Computational notebook: a three-helix minibinder against a Streptomyces ATP/GTP-binding protein

The target is an ATP/GTP-binding protein from Streptomyces, and the sequence shown may be one domain of it.

Target sequence: MLLEGPAVVSPTAAGTYMVGVPVWMWVRQGQTTWGPNSASASAGGITVRATATVSRVVWSMGDGSSVTCTGPGTPYTASRGMADSPDCGHRFKATSAGGPGGRYQGTATSKWDIDWAVTGSGQTGQLTEVRQSAFTVAVGEIQVVGQ

Starting binder: SEEEEEELIKKIFKLVKELAKKLGKLSKDDGKRIARDIFKAILRVFYKMGLIDKESISELYNKFIKFEDKFFEEEEEEEEEE

Modelled complex:
Amino acid sequence: MLLEGPAVVSPTAAGTYMVGVPVWMWVRQGQTTWGPNSASASAGGITVRATATVSRVVWSMGDGSSVTCTGPGTPYTASRGMADSPDCGHRFKATSAGGPGGRYQGTATSKWDIDWAVTGSGQTGQLTEVRQSAFTVAVGEIQVVGQ
Amino acid sequence: SEEEEEELIKKIFKLVKELAKKLGKLSKDDGKRIARDIFKAILRVFYKMGLIDKESISELYNKFIKFEDKFFEEEEEEEEEE
Repeated sequence: MLLEGPAVVSPTAAGTYMVGVPVWMWVRQGQTTWGPNSASASAGGITVRATATVSRVVWSMGDGSSVTCTGPGTPYTASRGMADSPDCGHRFKATSAGGPGGRYQGTATSKWDIDWAVTGSGQTGQLTEVRQSAFTVAVGEIQVVGQ
Repeated sequence: SEEEEEELIKKIFKLVKELAKKLGKLSKDDGKRIARDIFKAILRVFYKMGLIDKESISELYNKFIKFEDKFFEEEEEEEEEE
């Protein structure tokens, strides 16, 4: 029934990330966070149905960069090694040490597309909404053996 | 946004105008009643989806009513100019 911001799974606040290492961004695909999410109502014998879906997520990574992803992202697995995400990824160029709590402050902003229709008449309409979730990410430097 | 609200209202009145042509000419009161029912159904759906709150319903409905007479007066003027 509610349209919510993305359910960010990655990046995670519990994770440790490094400069130059690929970050795979992805979200859980829930009904209220990703869709499809539908509702209907009637008045005077007229029924309207609406369906809301997320068409994209804009990731503000907290380092001054933004990444636009049209899908929910792909979960990372260890077998992927140093590969970039196939559909929604980022590599940080600097540590987050200068930020609040030593972290970049990011947001993920979903664009909800809402399509409505009057049942039996063929008439439709569209509107859009945005919803946002915050995340943080700690980014350190890769250490070289023999420092 | 205010522009999205006006566009929605105009679409609803355009729908009522097309229905009037398809089913024969509707009275002004019948056209208003149908338009209001469509708008109410849309507002109820939007409320269920969390797009609007209860306070916004009254504001949006009042905006709709204010545009209602203007829209039907414009339709009458277009027909007279033929």

Every structure here, and every effect on binding, is a structure prediction model's reasonable guess and not a laboratory measurement.

1. Round 1 tries D37E on the starting design, which is the running best at this point. Introduced there, D37E is predicted to produce a clear loss in binding to the target. Asp37 sits on the binder's second helix, against target Ala43 and Gly44. Glu37 keeps the negative charge but is one carbon longer, and the model finds no reliable placement for it. The extra length probably suits this close contact poorly. The starting design stays the running best.

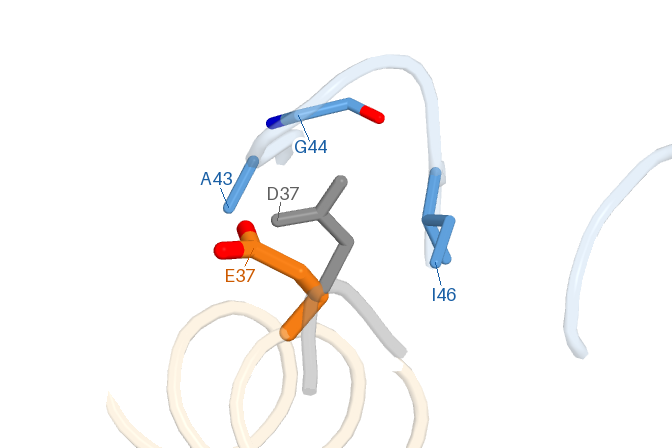
D37E, with the old side chain in gray, the new one in orange, and target residues Ala43, Gly44 and Ile46 in blue. The close-ups each come from a single predicted structure, whose polar contacts are dashed; the text follows the consensus of the predictions, so the two can differ.

2. Round 2 moves one helical turn along, to A41F. For this variant, the predicted binding affinity declines sharply. Binder Ala41 is a small residue on helix 2, resting on target Ser42 and Val48. Phe41 puts an aromatic ring where there was a single methyl group, and its position can't be modelled with confidence. The likely problem is size: the helix lies close to the target here. The swap is dropped.

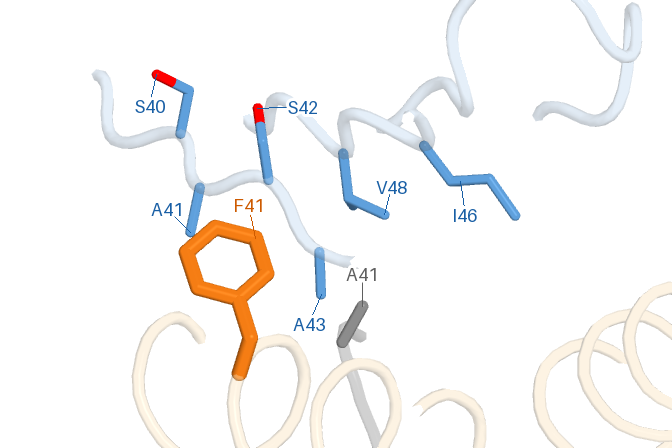
A41F on binder helix 2, with target residues Ser42, Ala43 and Val48 among those drawn.

3. Round 3 tests L51N, in the loop after helix 2. The variant is likely to bind the target less avidly than the running best, by a clear margin. Leu51 packs against target Leu3, Ile114 and Glu129. Asn51 is polar and a little smaller, and the model gives it no dependable set of contacts. An amide is probably a poor replacement for a greasy side chain beside Leu3 and Ile114. Leu51 stays.

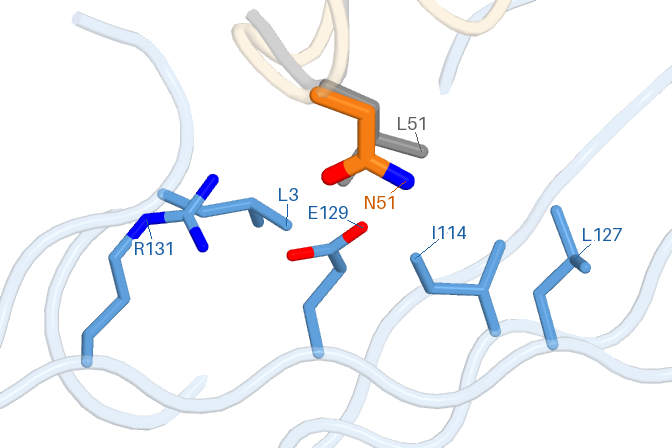
L51N in the binder loop, near target residues Leu3, Ile114 and Glu129.

4. Round 4 returns to binder position 41 with A41W. Introduced into the running best, it is predicted to produce a large loss in binding to the target. Alanine's modest contacts with target Ser42 and Val48 give way to the bulkiest natural side chain, whose placement is left uncertain. As with Phe41, the simplest inference is that a large ring doesn't fit between helix and target. Ala41 is kept.

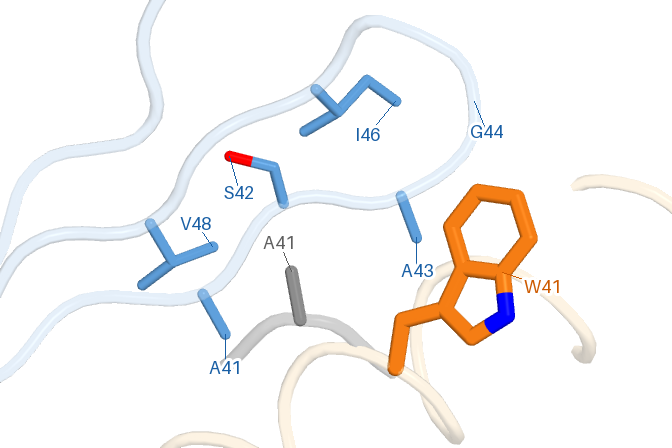
A41W, with target residues Ser42, Gly44 and Val48 among those drawn.

5. Round 5 tries I42W, next door on helix 2. For this variant, the predicted binding affinity clearly declines. Ile42 packs on target Val48 and Trp116, both hydrophobic. Trp42 is hydrophobic too, so polarity is not the obvious fault; its much larger ring system may simply be too big for the space. The model offers no trustworthy pose to confirm this. The running best is unchanged.

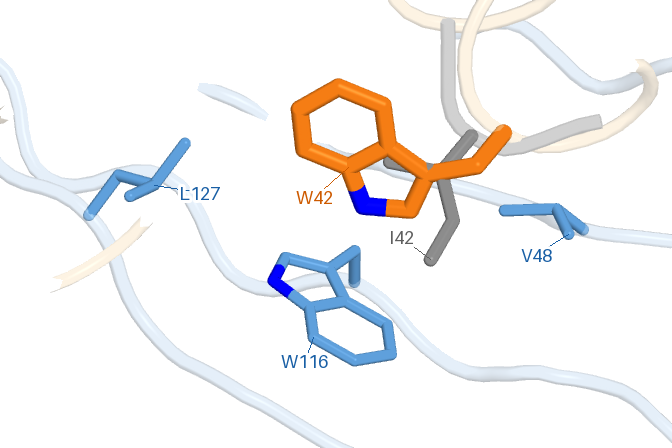
I42W, facing target residues Val48, Trp116 and Leu127.

6. Round 6 tests F46W, one turn further along the same helix. The variant is likely to bind the target less avidly than the running best, again by a clear margin. Phe46 packs on target Trp116 and Leu127. Trp46 remains aromatic but is larger, and where it would rest is unclear. Aromatic character alone does not seem to be enough here; the added bulk is the probable cost. Phe46 stays.

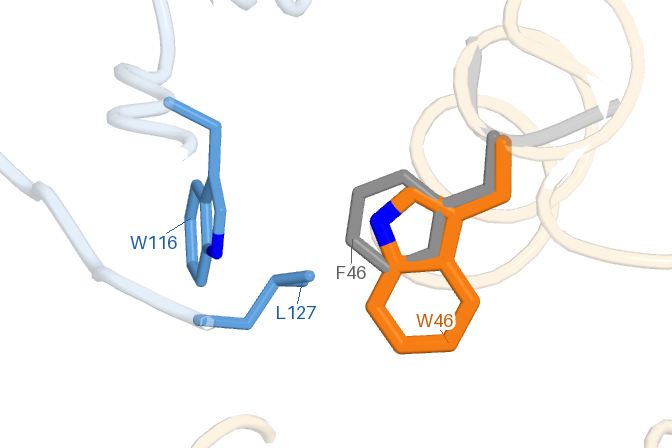
F46W, beside target residues Trp116 and Leu127.

7. Round 7 puts a charge at position 41 with A41E. Introduced into the running best, it is predicted to produce a clear loss in binding to the target. Ala41 touches target Ser42 and Val48; Glu41 is longer and negatively charged, and the model can't settle its contacts. Both the length and the cost of bringing a charge up to nonpolar Val48 could contribute. Alanine remains in place.

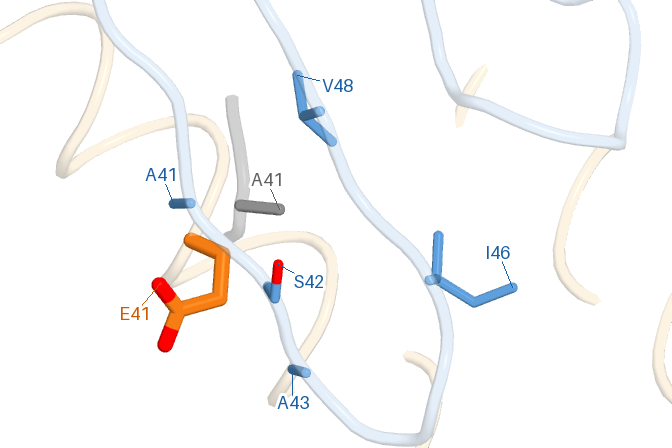
A41E, with target residues Ser42, Ala43 and Val48 among those drawn.

8. Round 8 tries M49G, at the end of helix 2. For this variant, the predicted binding affinity declines sharply. Met49 packs on target Ala39 and Ala52, while its backbone hydrogen-bonds with the backbone of target Leu3. Gly49 has no side chain to pack, and no confident arrangement replaces the old one. Glycine also tends to loosen a helix, which may add to the loss. Met49 is retained.

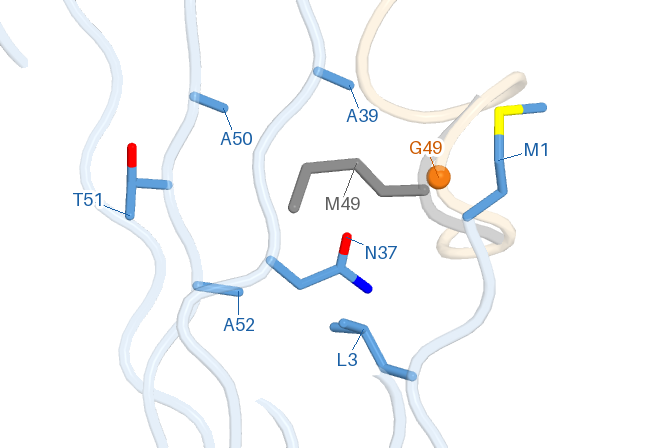
M49G laid onto the earlier design's pose, with target residues Leu3, Ala39 and Ala52 among those drawn.

9. Round 9 goes back to the loop with L51W. The variant is likely to bind the target less avidly than the running best, by a clear margin. Leu51 contacts target Leu3, Ile114 and Glu129. Trp51 keeps the hydrophobic character that Asn51 lacked but is much larger, and its pose is uncertain. The spot probably has limited room as well as a dislike of polar replacements. Leu51 stays.

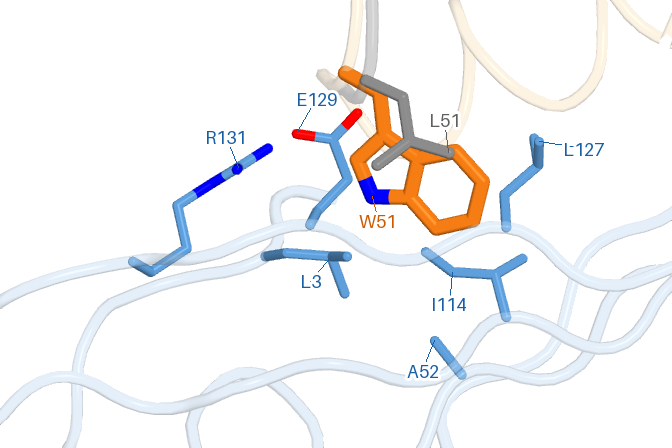
L51W, with target residues Leu3, Ile114 and Glu129 among those drawn.

10. Round 10 tests V45F, in the middle of helix 2's contact face. Introduced into the running best, it is predicted to produce a large loss in binding to the target. Val45 packs on target Ala39, Ser40, Ala41, Val48 and Ala50, a patch of mostly small residues. Phe45 is hydrophobic but considerably bigger, and no clear pose emerges. It probably can't enter so closely packed a site without pushing the helix away. Val45 is kept.

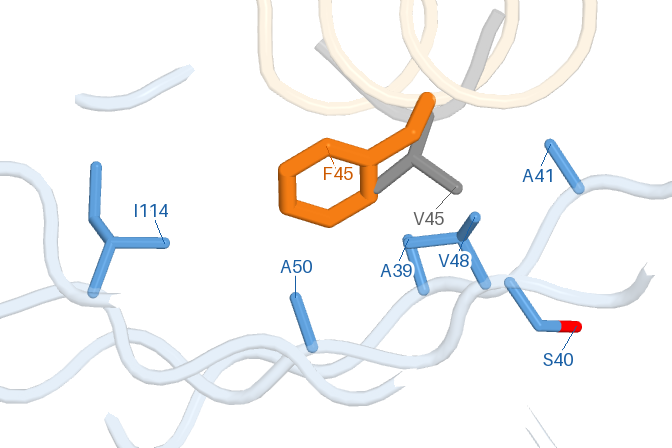
V45F, over target residues Ala39, Ala41, Val48 and Ala50.

11. Round 11 makes a milder change in the loop, L51V. For this variant, the predicted binding affinity holds steady. Val51 keeps the contact with target Glu129 but loses those with Leu3 and Ile114. Nearby, Met49 gains Ser38 and loses Ala52, Val45 loses Ala50, and Gly50's backbone gains a hydrogen bond to Arg131. These gains and losses may roughly cancel. With no net improvement, L51V is not carried forward.

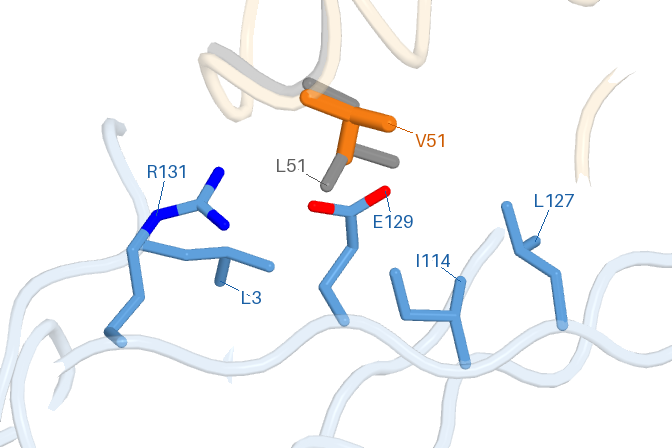
L51V, near target residues Leu3, Ile114, Glu129 and Arg131.

12. Round 12 goes smaller at position 41 with A41G. The variant is likely to bind the target far less avidly than the running best. Ala41's methyl group is what touches target Ser42 and Val48; Gly41 lacks it, and the model gives no firm contacts in return. Losing that methyl, along with some helix stability, is a reasonable explanation. The running best keeps Ala41.

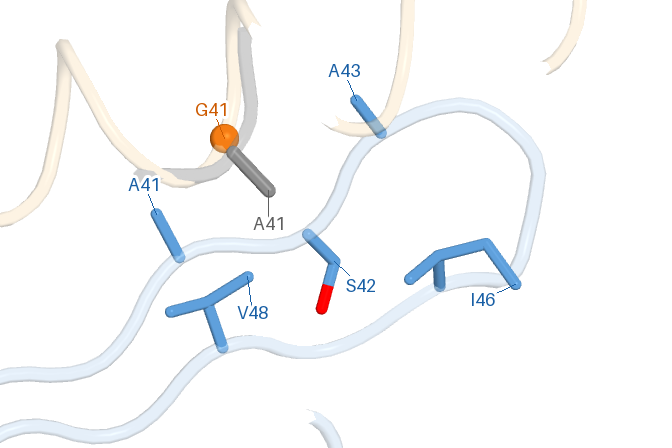
A41G, with target residues Ser42, Ala43 and Val48 among those drawn.

13. Round 13 tests M49V. Introduced into the running best, it is predicted to produce a clear gain in binding to the target. Met49's packing on target Ala39 and Ala52 is replaced by Val49 packing on Asn37 and Ser38, with a backbone hydrogen bond to Asn37. The backbone pairing with Leu3 passes to Gly50, and Leu51's backbone gains a hydrogen bond to Arg131. Leu51 loses its packing on Leu3, and Val45 trades target Ala41 for Arg49. The shorter, branched side chain may let the chain end settle closer to the target strand. M49V is carried forward.

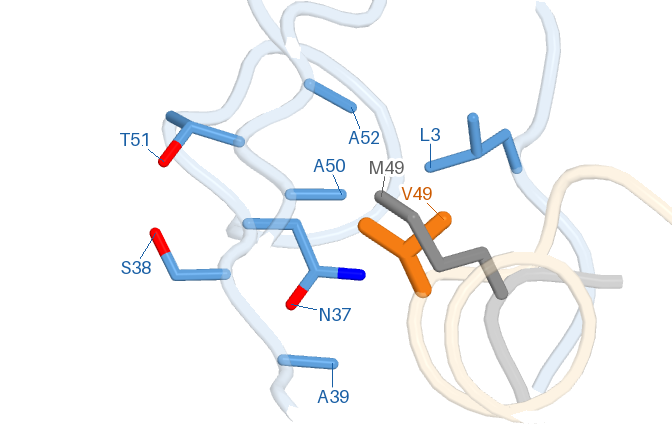
M49V, with target residues Leu3, Asn37, Ser38 and Ala39 among those drawn.

14. Round 14, now on the M49V design, tries F46H. For this variant, the predicted binding affinity declines sharply. Phe46 packs on target Trp116 and Leu127. His46 is still an aromatic ring, but smaller and more polar, and the model can't place it reliably. Polarity is the likely handicap against such hydrophobic neighbours. Phe46 stays, and the running best still differs from the start only by M49V.

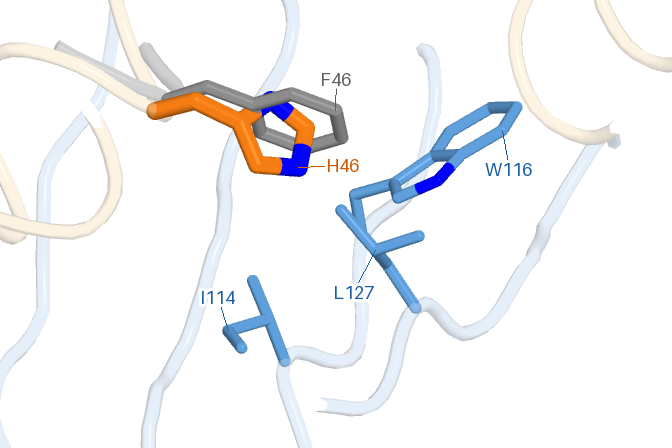
F46H, near target residues Ile114, Trp116 and Leu127.

15. Round 15 turns to helix 1 with L15F. The variant is likely to bind the target more avidly than the running best, by a clear margin. Leu15 packs only on target Trp116; Phe15 reaches Trp116, Val118, Gln123, Thr124 and Gly125. The broader aromatic surface plausibly accounts for much of the gain. Elsewhere, Phe46 gains Ile114, Lys48 gains Ala39, and Val49 exchanges Asn37 for Ala39. L15F joins M49V in the running best.

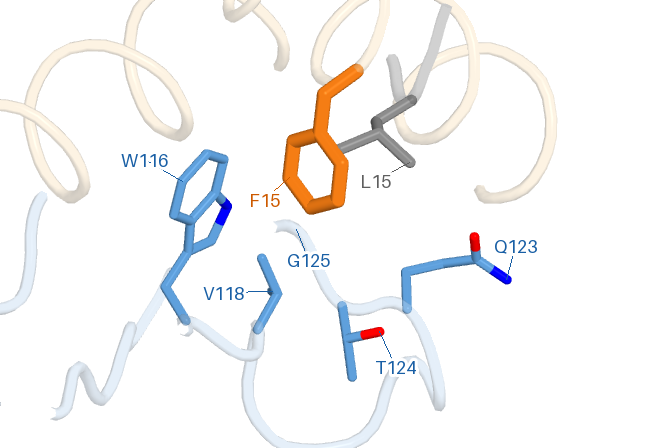
L15F on binder helix 1, with target residues Trp116, Val118, Gln123, Thr124 and Gly125.

16. Round 16 tests I9F, also on helix 1. Introduced into the running best, it is predicted to produce a clear gain in binding to the target. Neither Ile9 nor Phe9 makes a steady contact with the target. Asp37 gains Ile46 and Val49 regains Asn37, but Phe46 loses Ile114 and Val49 loses Ala39 and Ala50. These mixed shifts don't explain the result; better packing within the binder is possible but unproven. I9F is carried forward with M49V and L15F.

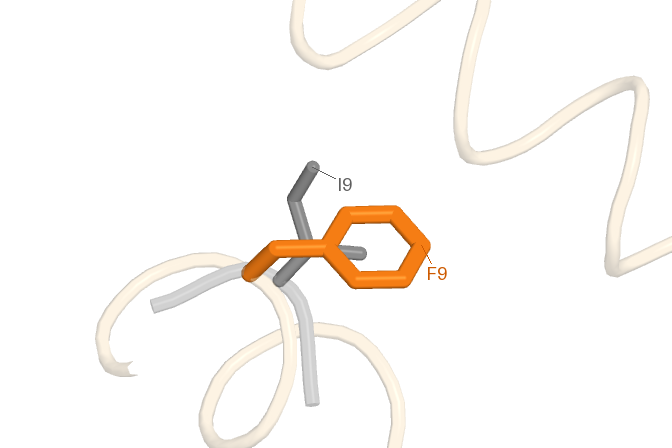
I9F on binder helix 1, where no target residue is close enough to be drawn.

17. Round 17 brings A41Y into this three-swap design. For the variant, the predicted binding affinity declines sharply. Tyr41 packs on target Ala43, giving up Ala41's contacts with Ser42 and Val48. Phe15 gains Ser121 but loses Trp116 and Val118, while Leu8 and Lys11 gain Trp116. Glu4 also moves away from the like charge of Glu129, which evidently doesn't compensate. The large ring probably shifts the binder on the target. A41Y is dropped.

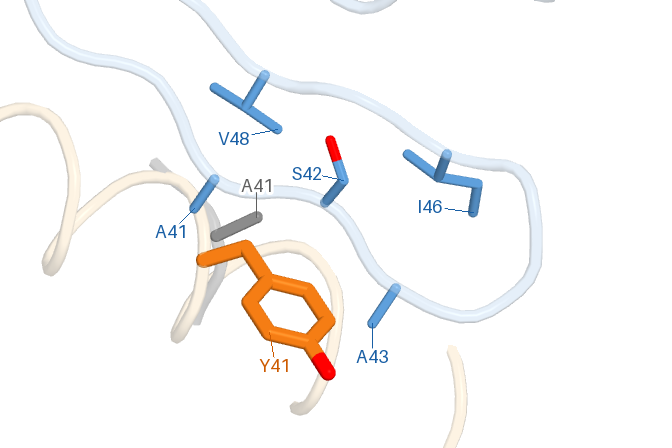
A41Y, with target residues Ser42, Ala43, Ile46 and Val48 among those drawn.

The overall best is therefore the round 16 design, M49V + L15F + I9F, predicted to bind far more strongly than the start.

Final binder: SEEEEEELFKKIFKFVKELAKKLGKLSKDDGKRIARDIFKAILRVFYKVGLIDKESISELYNKFIKFEDKFFEEEEEEEEEE

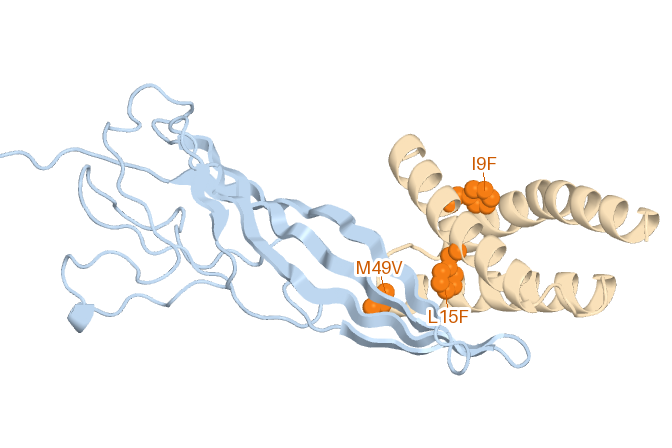
The whole final complex, with the target in pale blue, the binder in pale orange, and the side chains that differ from the start as orange spheres.

What this target wants, as far as the predictions favor anything, is a closely fitted helix 2 with hydrophobic support from helix 1. Position 41 calls for alanine: Phe, Trp, Tyr, Glu and Gly are all predicted to weaken binding, so both added bulk and a missing methyl look costly. Val45 and Ile42 suit their hydrophobic sites better than the one larger aromatic tried at each. Position 46 favors Phe over bulkier Trp or more polar His, against target Trp116 and Leu127. Asp37 is preferred to the longer Glu.

At the end of helix 2, position 49 favors Val over Met, and Gly is to be avoided. Position 51 accepts Leu or Val, but not polar Asn or bulky Trp. On helix 1, Phe15 is favored for its wide contact around Trp116 and Gln123. Phe9 is favored too, though for reasons the contacts leave open. Arg44 and Lys48, whose side chains hydrogen-bond to the backbone of target Ser42 and Ser40, were never varied; keeping them is the cautious choice, not a tested one.